# Reshaping a nanobody against a bacterial DUF427 protein

The starting design is a 118-residue nanobody that sits against a bacterial DUF427 domain-containing protein, using all three CDR loops and part of its framework.

Target: MSAISIAPNPSRVRVTLGGIVLAESDAALRLVEGRSSPVLYIPRADVRWELFTRTATRTHCPHKGDASYYAVTVDGTLRPDVVWSYEDPKAEVAAIKDHLAFYPSRVDAIEEVARG

Starting nanobody: QVQLQESGGGLVQAGGSLRLSCAASAAISSFAWMGWYRQAPGKERAAAAAALSGGSTYAADSVKGRFTISRDNAKNTVYLQMNSLKPEDTAVYYCAAVRIYYGGGLYWGQGTQVTVSS

Co-folded model of the target and the binder:
Amino acid sequence: MSAISIAPNPSRVRVTLGGIVLAESDAALRLVEGRSSPVLYIPRADVRWELFTRTATRTHCPHKGDASYYAVTVDGTLRPDVVWSYEDPKAEVAAIKDHLAFYPSRVDAIEEVARG
Amino acid sequence: QVQLQESGGGLVQAGGSLRLSCAASAAISSFAWMGWYRQAPGKERAAAAAALSGGSTYAADSVKGRFTISRDNAKNTVYLQMNSLKPEDTAVYYCAAVRIYYGGGLYWGQGTQVTVSS
Repeated sequence: MSAISIAPNPSRVRVTLGGIVLAESDAALRLVEGRSSPVLYIPRADVRWELFTRTATRTHCPHKGDASYYAVTVDGTLRPDVVWSYEDPKAEVAAIKDHLAFYPSRVDAIEEVARG
Repeated sequence: QVQLQESGGGLVQAGGSLRLSCAASAAISSFAWMGWYRQAPGKERAAAAAALSGGSTYAADSVKGRFTISRDNAKNTVYLQMNSLKPEDTAVYYCAAVRIYYGGGLYWGQGTQVTVSS
């Protein structure tokens, strides 16, 4: 049984890799599907987008639609498929359109921090 | 660039009501989602209510049943109806919106003060 809920994340979210802040947002969304762990979706405007490059990887979720994947370059090193994004999501999850979700294992940290 | 302008804040007695407005310089249909955030003195800014996809809405547990978000597409305006106000609701309230286009641009208003007297 896959019920999807989306809500604003209660805390500011910060993503770091290689000493670089890749993303920082007060406006991250928290998506929960069924009993799965929550996934944070960060608005693209709060991401250092110039560091990212689209890859050929695509996946499909019957409930969310097709995901695109992006690599990031930090200190001249390319890290493949660090994030995914639903650029044309199904209507029930349209709020996550063009938000980025990071793989925790492919970045140094995804932190929920107090906003100044 | 999109501008968001909040209004409707002010001083109100506990138990009272206020309606906040957020006028956008772009059509409401151009946003993936919109929300109201608030920051009390000495606290983190946090979401109070949001209008999400598919007509679904969010309200934080602390305001559930008291705050309602709605929209008027013809006026490019989002509202926050705040009922049964408590002194704990005292905060600066910010409108936020994320665009569908241009990489999901995120916009914040300047904020409007709500003060609830005990």

Residues are numbered sequentially along each chain, without an antibody numbering scheme. Every structure and every change in binding here is a computed prediction, unconfirmed by experiment.

In CDR1, Trp33 lies against the target's Ala27, Leu29 and Ala95 and hydrogen-bonds to its His99. From CDR2, Ser53 bonds to the target backbone at Glu92, Ala94 and Ala95, while Tyr58 covers Ala7 and Pro8. CDR3 rests Val98, Ile100 and Leu106 on the target's His99, Lys97 and Ala27, respectively. Framework Arg45 forms a salt bridge with target Asp26.

Each candidate is compared with the baseline, the best design so far.

## Y58F, G103T and L106I

Together, Y58F, G103T and L106I rank far worse. The binder loses the hydroxyl of Tyr58, over target Ala7 and Pro8, and gains beta-branched side chains at Gly103 and at Leu106, beside target Ala27. Branching may constrain CDR3, but the candidate has no reliable pose, and no single change can be blamed.

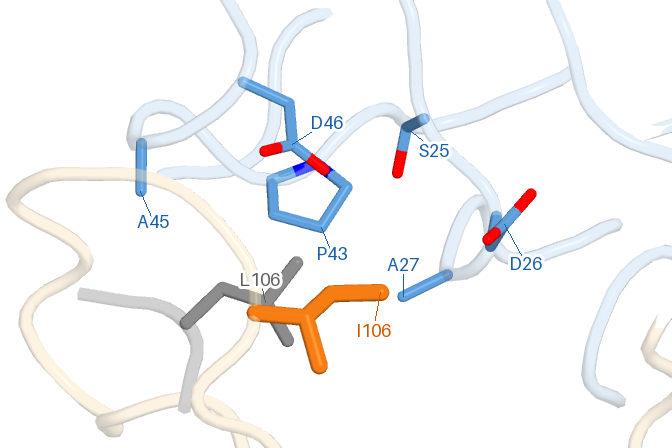
L106I on the baseline pose near target Asp26, Ala27 and Pro43, with the old side chain gray, the new one orange and target residues blue. Throughout, dashed lines are the polar contacts of just the one model drawn; a bond that most other predictions lack is treated as absent in the text.

## L52F

L52F ranks worse than the baseline. In CDR2, Leu52 only grazes target Ile6, Ala7 and Leu29, whereas phenylalanine presses against Ile6, Ala7, Pro8 and Ala95. However, the binder's Ser53 loses its hydrogen bond to the Ala95 backbone. The ring may gain its contacts by displacing its neighbor.

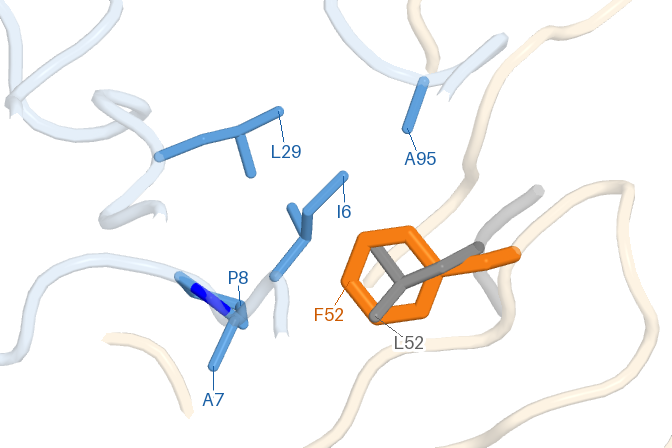
L52F with target Ile6, Ala7, Pro8, Leu29 and Ala95.

## L52I, S53I and G54Y

The CDR2 changes L52I, S53I and G54Y are predicted to strongly destabilize the complex, and no dependable pose emerges. Ser53 had been bonding to the target backbone around Ala94, with Gly54 just brushing target Ala91. Losing a hydroxyl and adding bulk could both disturb this turn.

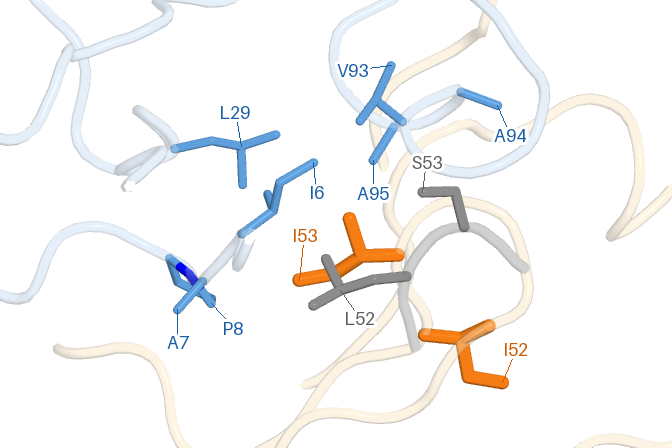
S53I and L52I on the baseline pose, near target Pro8, Leu29, Ala94 and Ala95.

## I100Q

With I100Q, the design ranks far worse. The binder's Ile100 lay against target Lys97, while glutamine's placement is uncertain. A neutral amide plausibly gives up nonpolar contact without gaining a strong partner.

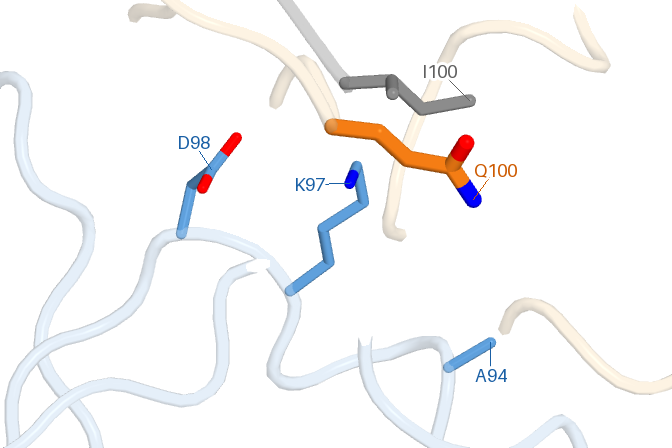
I100Q beside target Ala94, Lys97 and Asp98.

## W33Y, I100E and L106D

Combining W33Y, I100E and L106D ranks worse. This shrinks the binder's Trp33, which spanned target Ala27, Leu29 and Ala95, and puts acids in place of the residues touching target Lys97 and Ala27. Repulsion from the nearby target Asp98 and Asp26 is possible, though there is no trustworthy pose to show it.

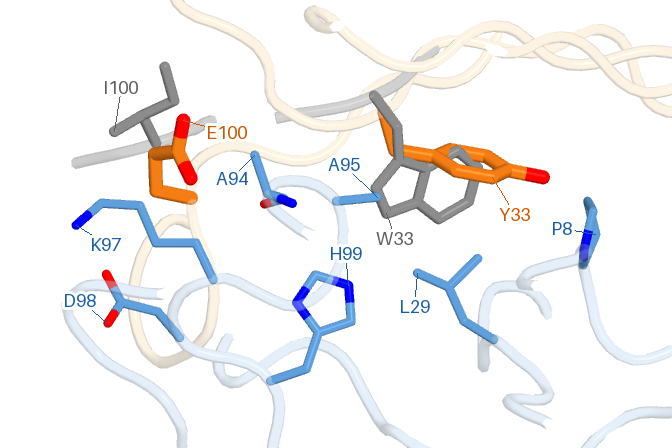
W33Y and I100E on the baseline pose, near target Leu29, Lys97, Asp98 and His99.

## L52A

L52A is predicted to destabilize the complex greatly, leaving the pose unresolved. Leu52's light contacts with the target hardly explain so large an effect. Since both a larger and a smaller side chain do worse, leucine may fit the space or support the shape of CDR2.

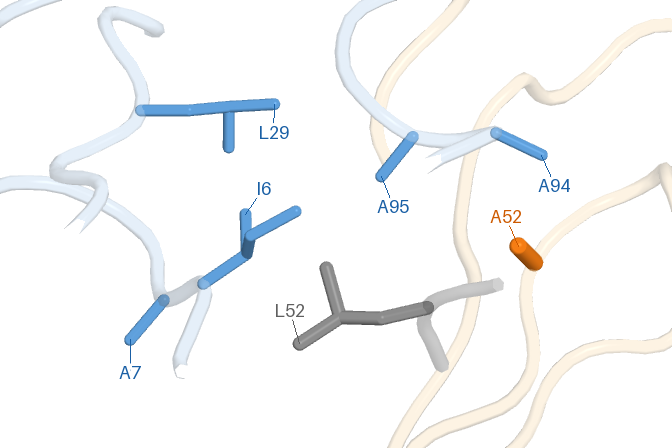
L52A with target Ile6, Ala7, Leu29 and Ala95.

## G105R

The G105R candidate ranks far worse. The binder's Gly105 has no consistent target contact, and arginine yields no settled pose, so contacts do not explain the result. CDR3 may need glycine's small size or backbone freedom here.

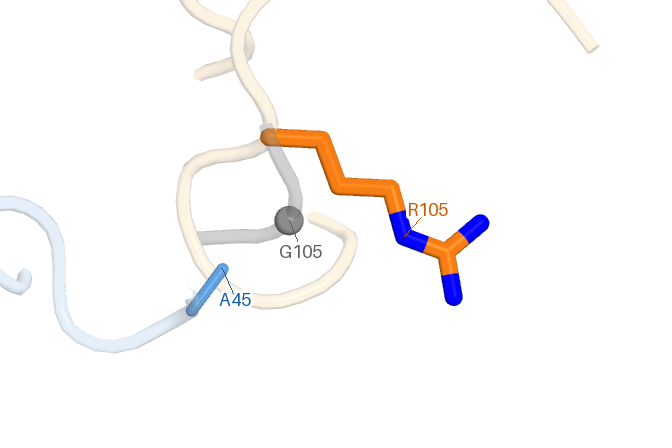
G105R near target Ala45.

## I100R

I100R ranks better and becomes the baseline. Where the binder's isoleucine leaned on target Lys97, arginine forms a salt bridge with target Asp98, and its backbone hydrogen-bonds to that of target Ala45. The positive charge, which glutamine and glutamate lack, probably makes the difference.

The pose also shifts. The binder's Trp33 gains contact with target Pro8, its Leu52 with Ala95 and its Val98 with Ala27. In exchange, Trp33 loses its Ala95 contact and its bond to His99, and the binder's Arg45 gives up the salt bridge to Asp26.

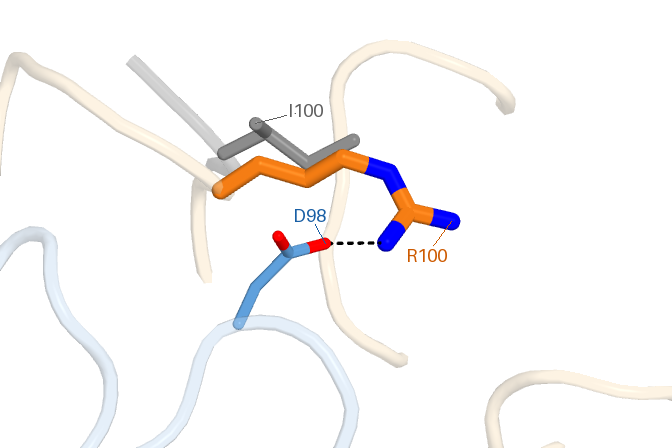
I100R and target Asp98, with the earlier binder overlaid on the candidate's pose.

## L52F with Arg100

On the new baseline, L52F ranks far worse. Leu52 now rests on target Ala95, and with phenylalanine the binder cannot be placed reliably. The shifted pose may leave even less room for a rigid ring.

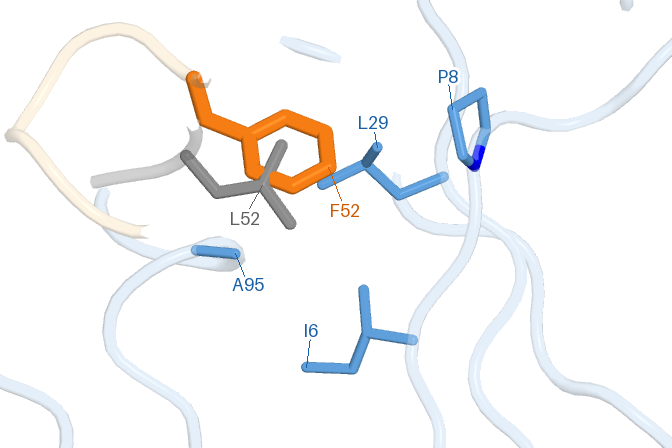
L52F with target Ile6, Pro8, Leu29 and Ala95.

## G54L, Y101G and L106N

G54L, Y101G and L106N together are predicted to destabilize the complex severely. The binder's Tyr101 had touched target Arg44 and hydrogen-bonded to Asp98, while Leu106 lay against target Asp26 and Gly54 skimmed Ala94. Removing the ring, shedding nonpolar surface or crowding CDR2 could each contribute, and no clear pose separates them.

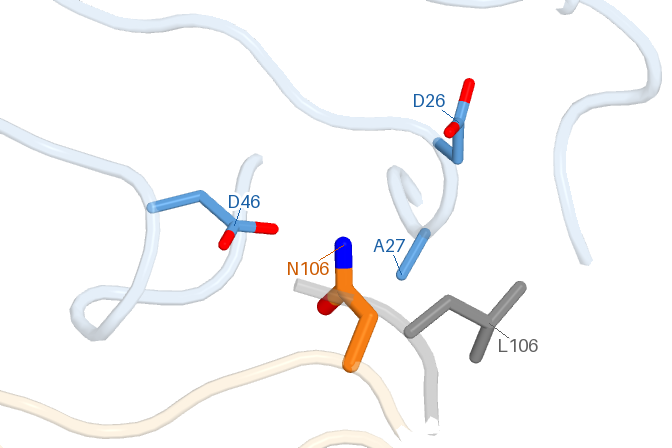
L106N on the baseline pose, near target Asp26, Ala27 and Asp46.

## G105R with Arg100

In this background, G105R ranks far worse. The binder's Gly105 now makes a backbone hydrogen bond to target Asp46. An arginine might seem to suit that acid, but it gives no dependable pose, again suggesting that the loop needs glycine.

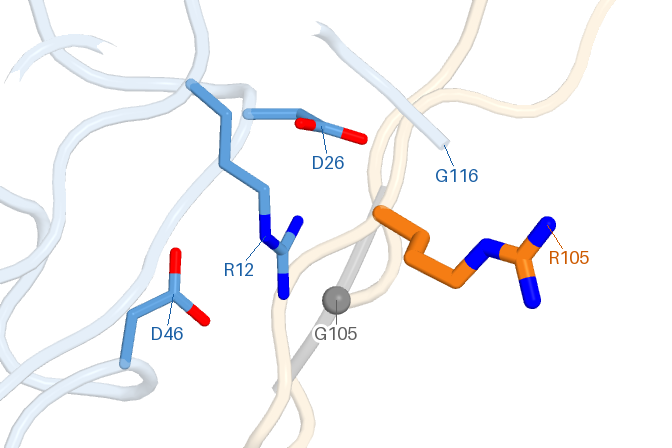
G105R with target Arg12, Asp26, Asp46 and Gly116.

## R99N, Y101S and Y102F

The CDR3 changes R99N, Y101S and Y102F are predicted to stabilize the complex, and all are carried forward. Tyr102 only grazed target Ala45, but Phe102 nestles against target Arg44, Trp49, Tyr70 and Leu100. Without a hydroxyl, the ring may better suit this largely nonpolar patch.

Ser101 trades tyrosine's contacts with target Arg44 and Asp98 for a backbone-to-backbone bond with Ala45. Asn99, like the arginine before it, only brushes that alanine. The changes come together, so none earns the credit alone.

Elsewhere, the binder's Trp33 regains its bond to target His99, Tyr37 bonds to the Asp26 backbone, and Glu44 reaches Ala114. The binder's Ser53 loses its packing against target Ala95, Val98 leaves Ala27, and Gly105 releases Asp46.

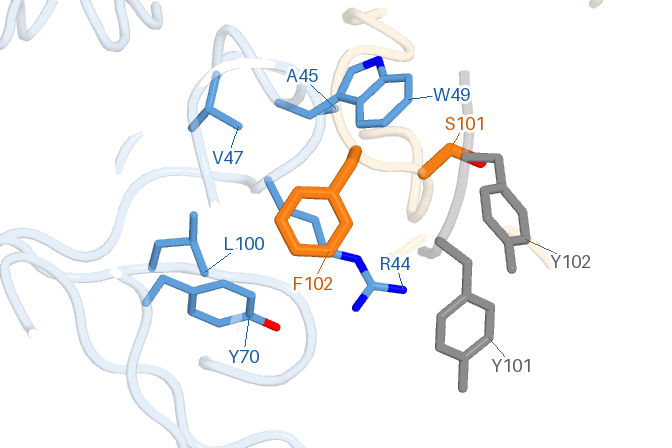
Y102F and Y101S near target Arg44, Ala45, Trp49, Tyr70 and Leu100, with the earlier binder overlaid on the candidate's pose.

## A32S, L52W and G104Y

A32S, L52W and G104Y rank far worse as a set, with no well-defined pose. The binder's Ala32 lightly touched target Asp98 and His99, Leu52 met Ala95, and Gly104 bonded to the Ala45 backbone. Serine is a modest change, but large rings at the other positions could crowd these close approaches.

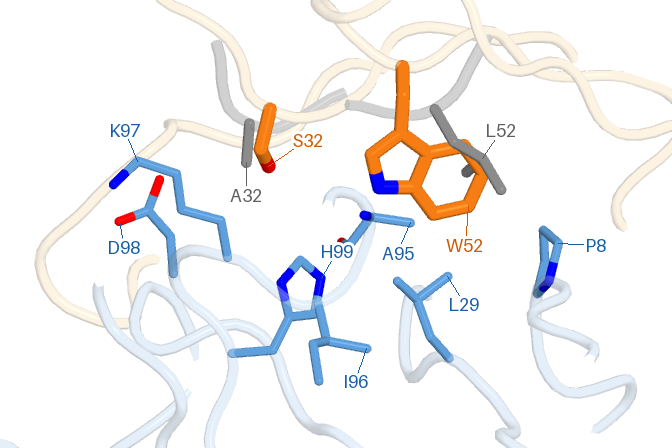
L52W and A32S on the baseline pose, near target Leu29, Ala95, Asp98 and His99.

## A50E, L52V and S53G

With A50E, L52V and S53G, the design ranks far worse, and its placement is uncertain. In CDR2, a charge replaces the alanine beside target Pro8, and a shorter side chain replaces the leucine on target Ala95. Ser53 bonded to Ala95 through its backbone, which glycine could also do, although it may loosen the turn.

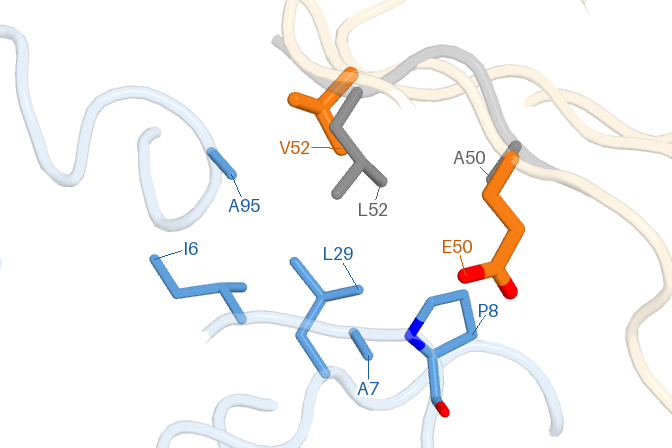
L52V and A50E on the baseline pose, near target Ile6, Pro8, Leu29 and Ala95.

## S101R, F102W and G105R

Introducing S101R, F102W and G105R is predicted to strongly destabilize the complex. The binder's Ser101 and Gly105 both bonded to the target's Ala45 backbone, with Phe102 lodged by Trp49. All three grow larger, and no reliable pose results. G105R was damaging alone on earlier baselines, so this says little about the other two.

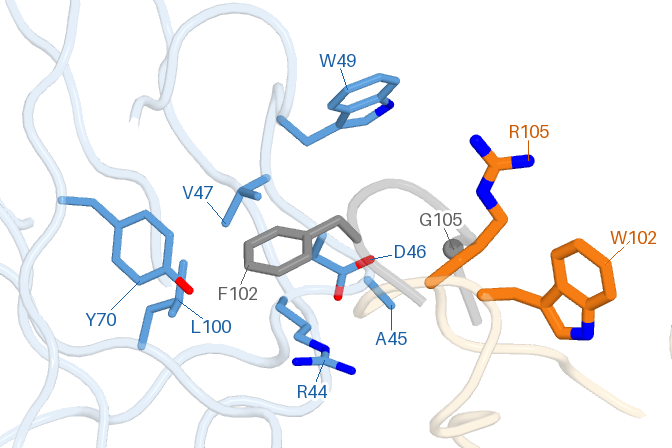
F102W and G105R on the baseline pose, near target Ala45, Asp46, Trp49 and Tyr70.

## L52E

L52E ranks far worse and leaves the pose undetermined. It puts a carboxylate where the binder's leucine touched target Ala95, in nonpolar surroundings that probably cannot compensate for the water it must shed. Alongside the alanine and phenylalanine results, this suggests that both size and hydrophobicity matter.

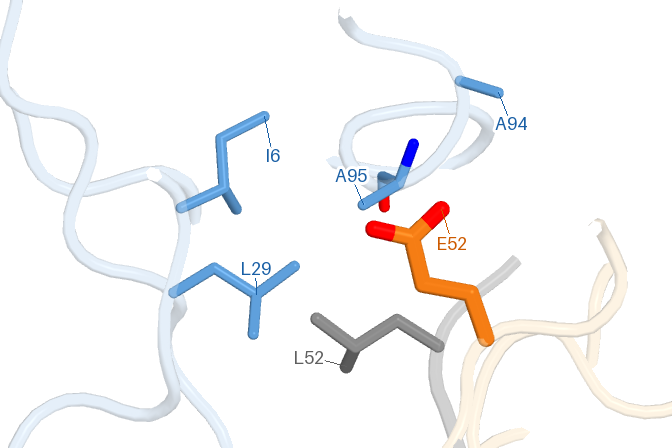
L52E on the baseline pose, near target Ile6, Leu29, Ala94 and Ala95.

## A50F, F102M and G103D

A candidate with A50F, F102M and G103D ranks far worse. It adds bulk beside target Pro8, removes the ring from the target's Trp49 patch, and places an acid where Gly103 bonded to the target's Arg44 backbone. Any of these could spoil the fit, and the pose is too uncertain to say which.

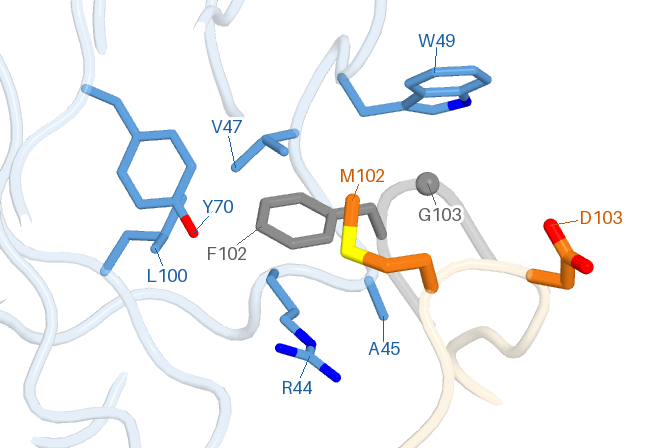
F102M and G103D on the baseline pose, near target Arg44, Trp49, Tyr70 and Leu100.

## N99R, R100L and F102Y

N99R, R100L and F102Y together rank worse. The binder's Arg99 finds no lasting contact, and its Leu100 merely grazes target Lys97, giving up arginine's salt bridge to Asp98. Tyr102 touches and hydrogen-bonds to target Arg44 but leaves Trp49, Tyr70 and Leu100.

As the pose shifts, the binder's Trp33 swaps target Pro8 for Ala95, and Tyr37 trades its Asp26 bond for contact with Ala27. Its Glu44 leaves target Ala114 and approaches the like-charged Asp26. The lost salt bridge and aromatic packing are plausible causes, though neither is isolated.

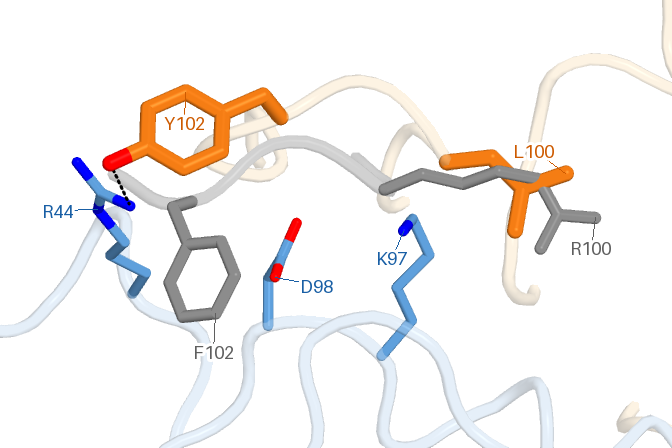
F102Y and R100L near target Arg44, Lys97 and Asp98, with the baseline overlaid on the candidate's pose.

## The final design

The best design carries R99N, I100R, Y101S and Y102F, all in CDR3. It ranks far better than the start, and its interface is predicted with confidence.

Final nanobody: QVQLQESGGGLVQAGGSLRLSCAASAAISSFAWMGWYRQAPGKERAAAAAALSGGSTYAADSVKGRFTISRDNAKNTVYLQMNSLKPEDTAVYYCAAVNRSFGGGLYWGQGTQVTVSS

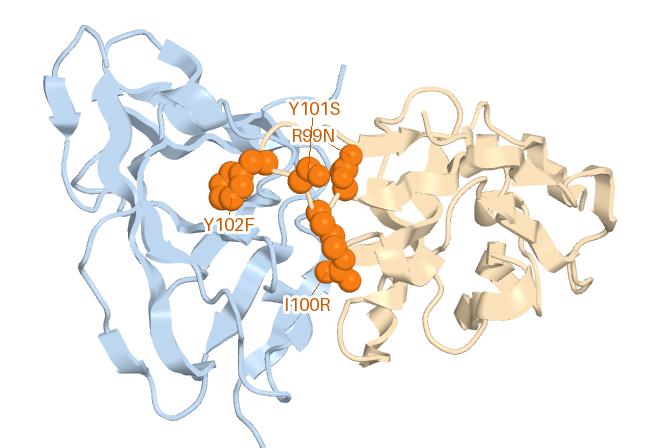
The final complex, with the target pale blue, the binder pale orange and side chains that differ from the start as orange spheres.

## What this target wants

The predictions favor a CDR3 that follows the target's Arg44–Ala45 loop through backbone hydrogen bonds. Binder position 100 prefers arginine, paired with target Asp98, and this is the one gain traced to a single change. Phenylalanine at 102 appears to suit the target patch of Trp49, Tyr70 and Leu100. Small residues fit around it: serine at 101 and glycines at 103 to 105.

In CDR2, the predictions favor leucine at 52, against target Ala95, with Ser53 bonding to the backbone there. The binder's Trp33 and Tyr58 supply aromatic surface over target Pro8, while Leu106 and Trp108 cover target Ala27 and Asp26. Framework Tyr37, Glu44 and Arg45 add hydrogen bonds, though these were never varied.

The clearest things to avoid are phenylalanine, alanine or glutamate at binder position 52, glutamine at 100 and arginine at 105. Bulk elsewhere in the glycine run and acids in CDR3 also look unfavorable, but that evidence comes only from combined changes.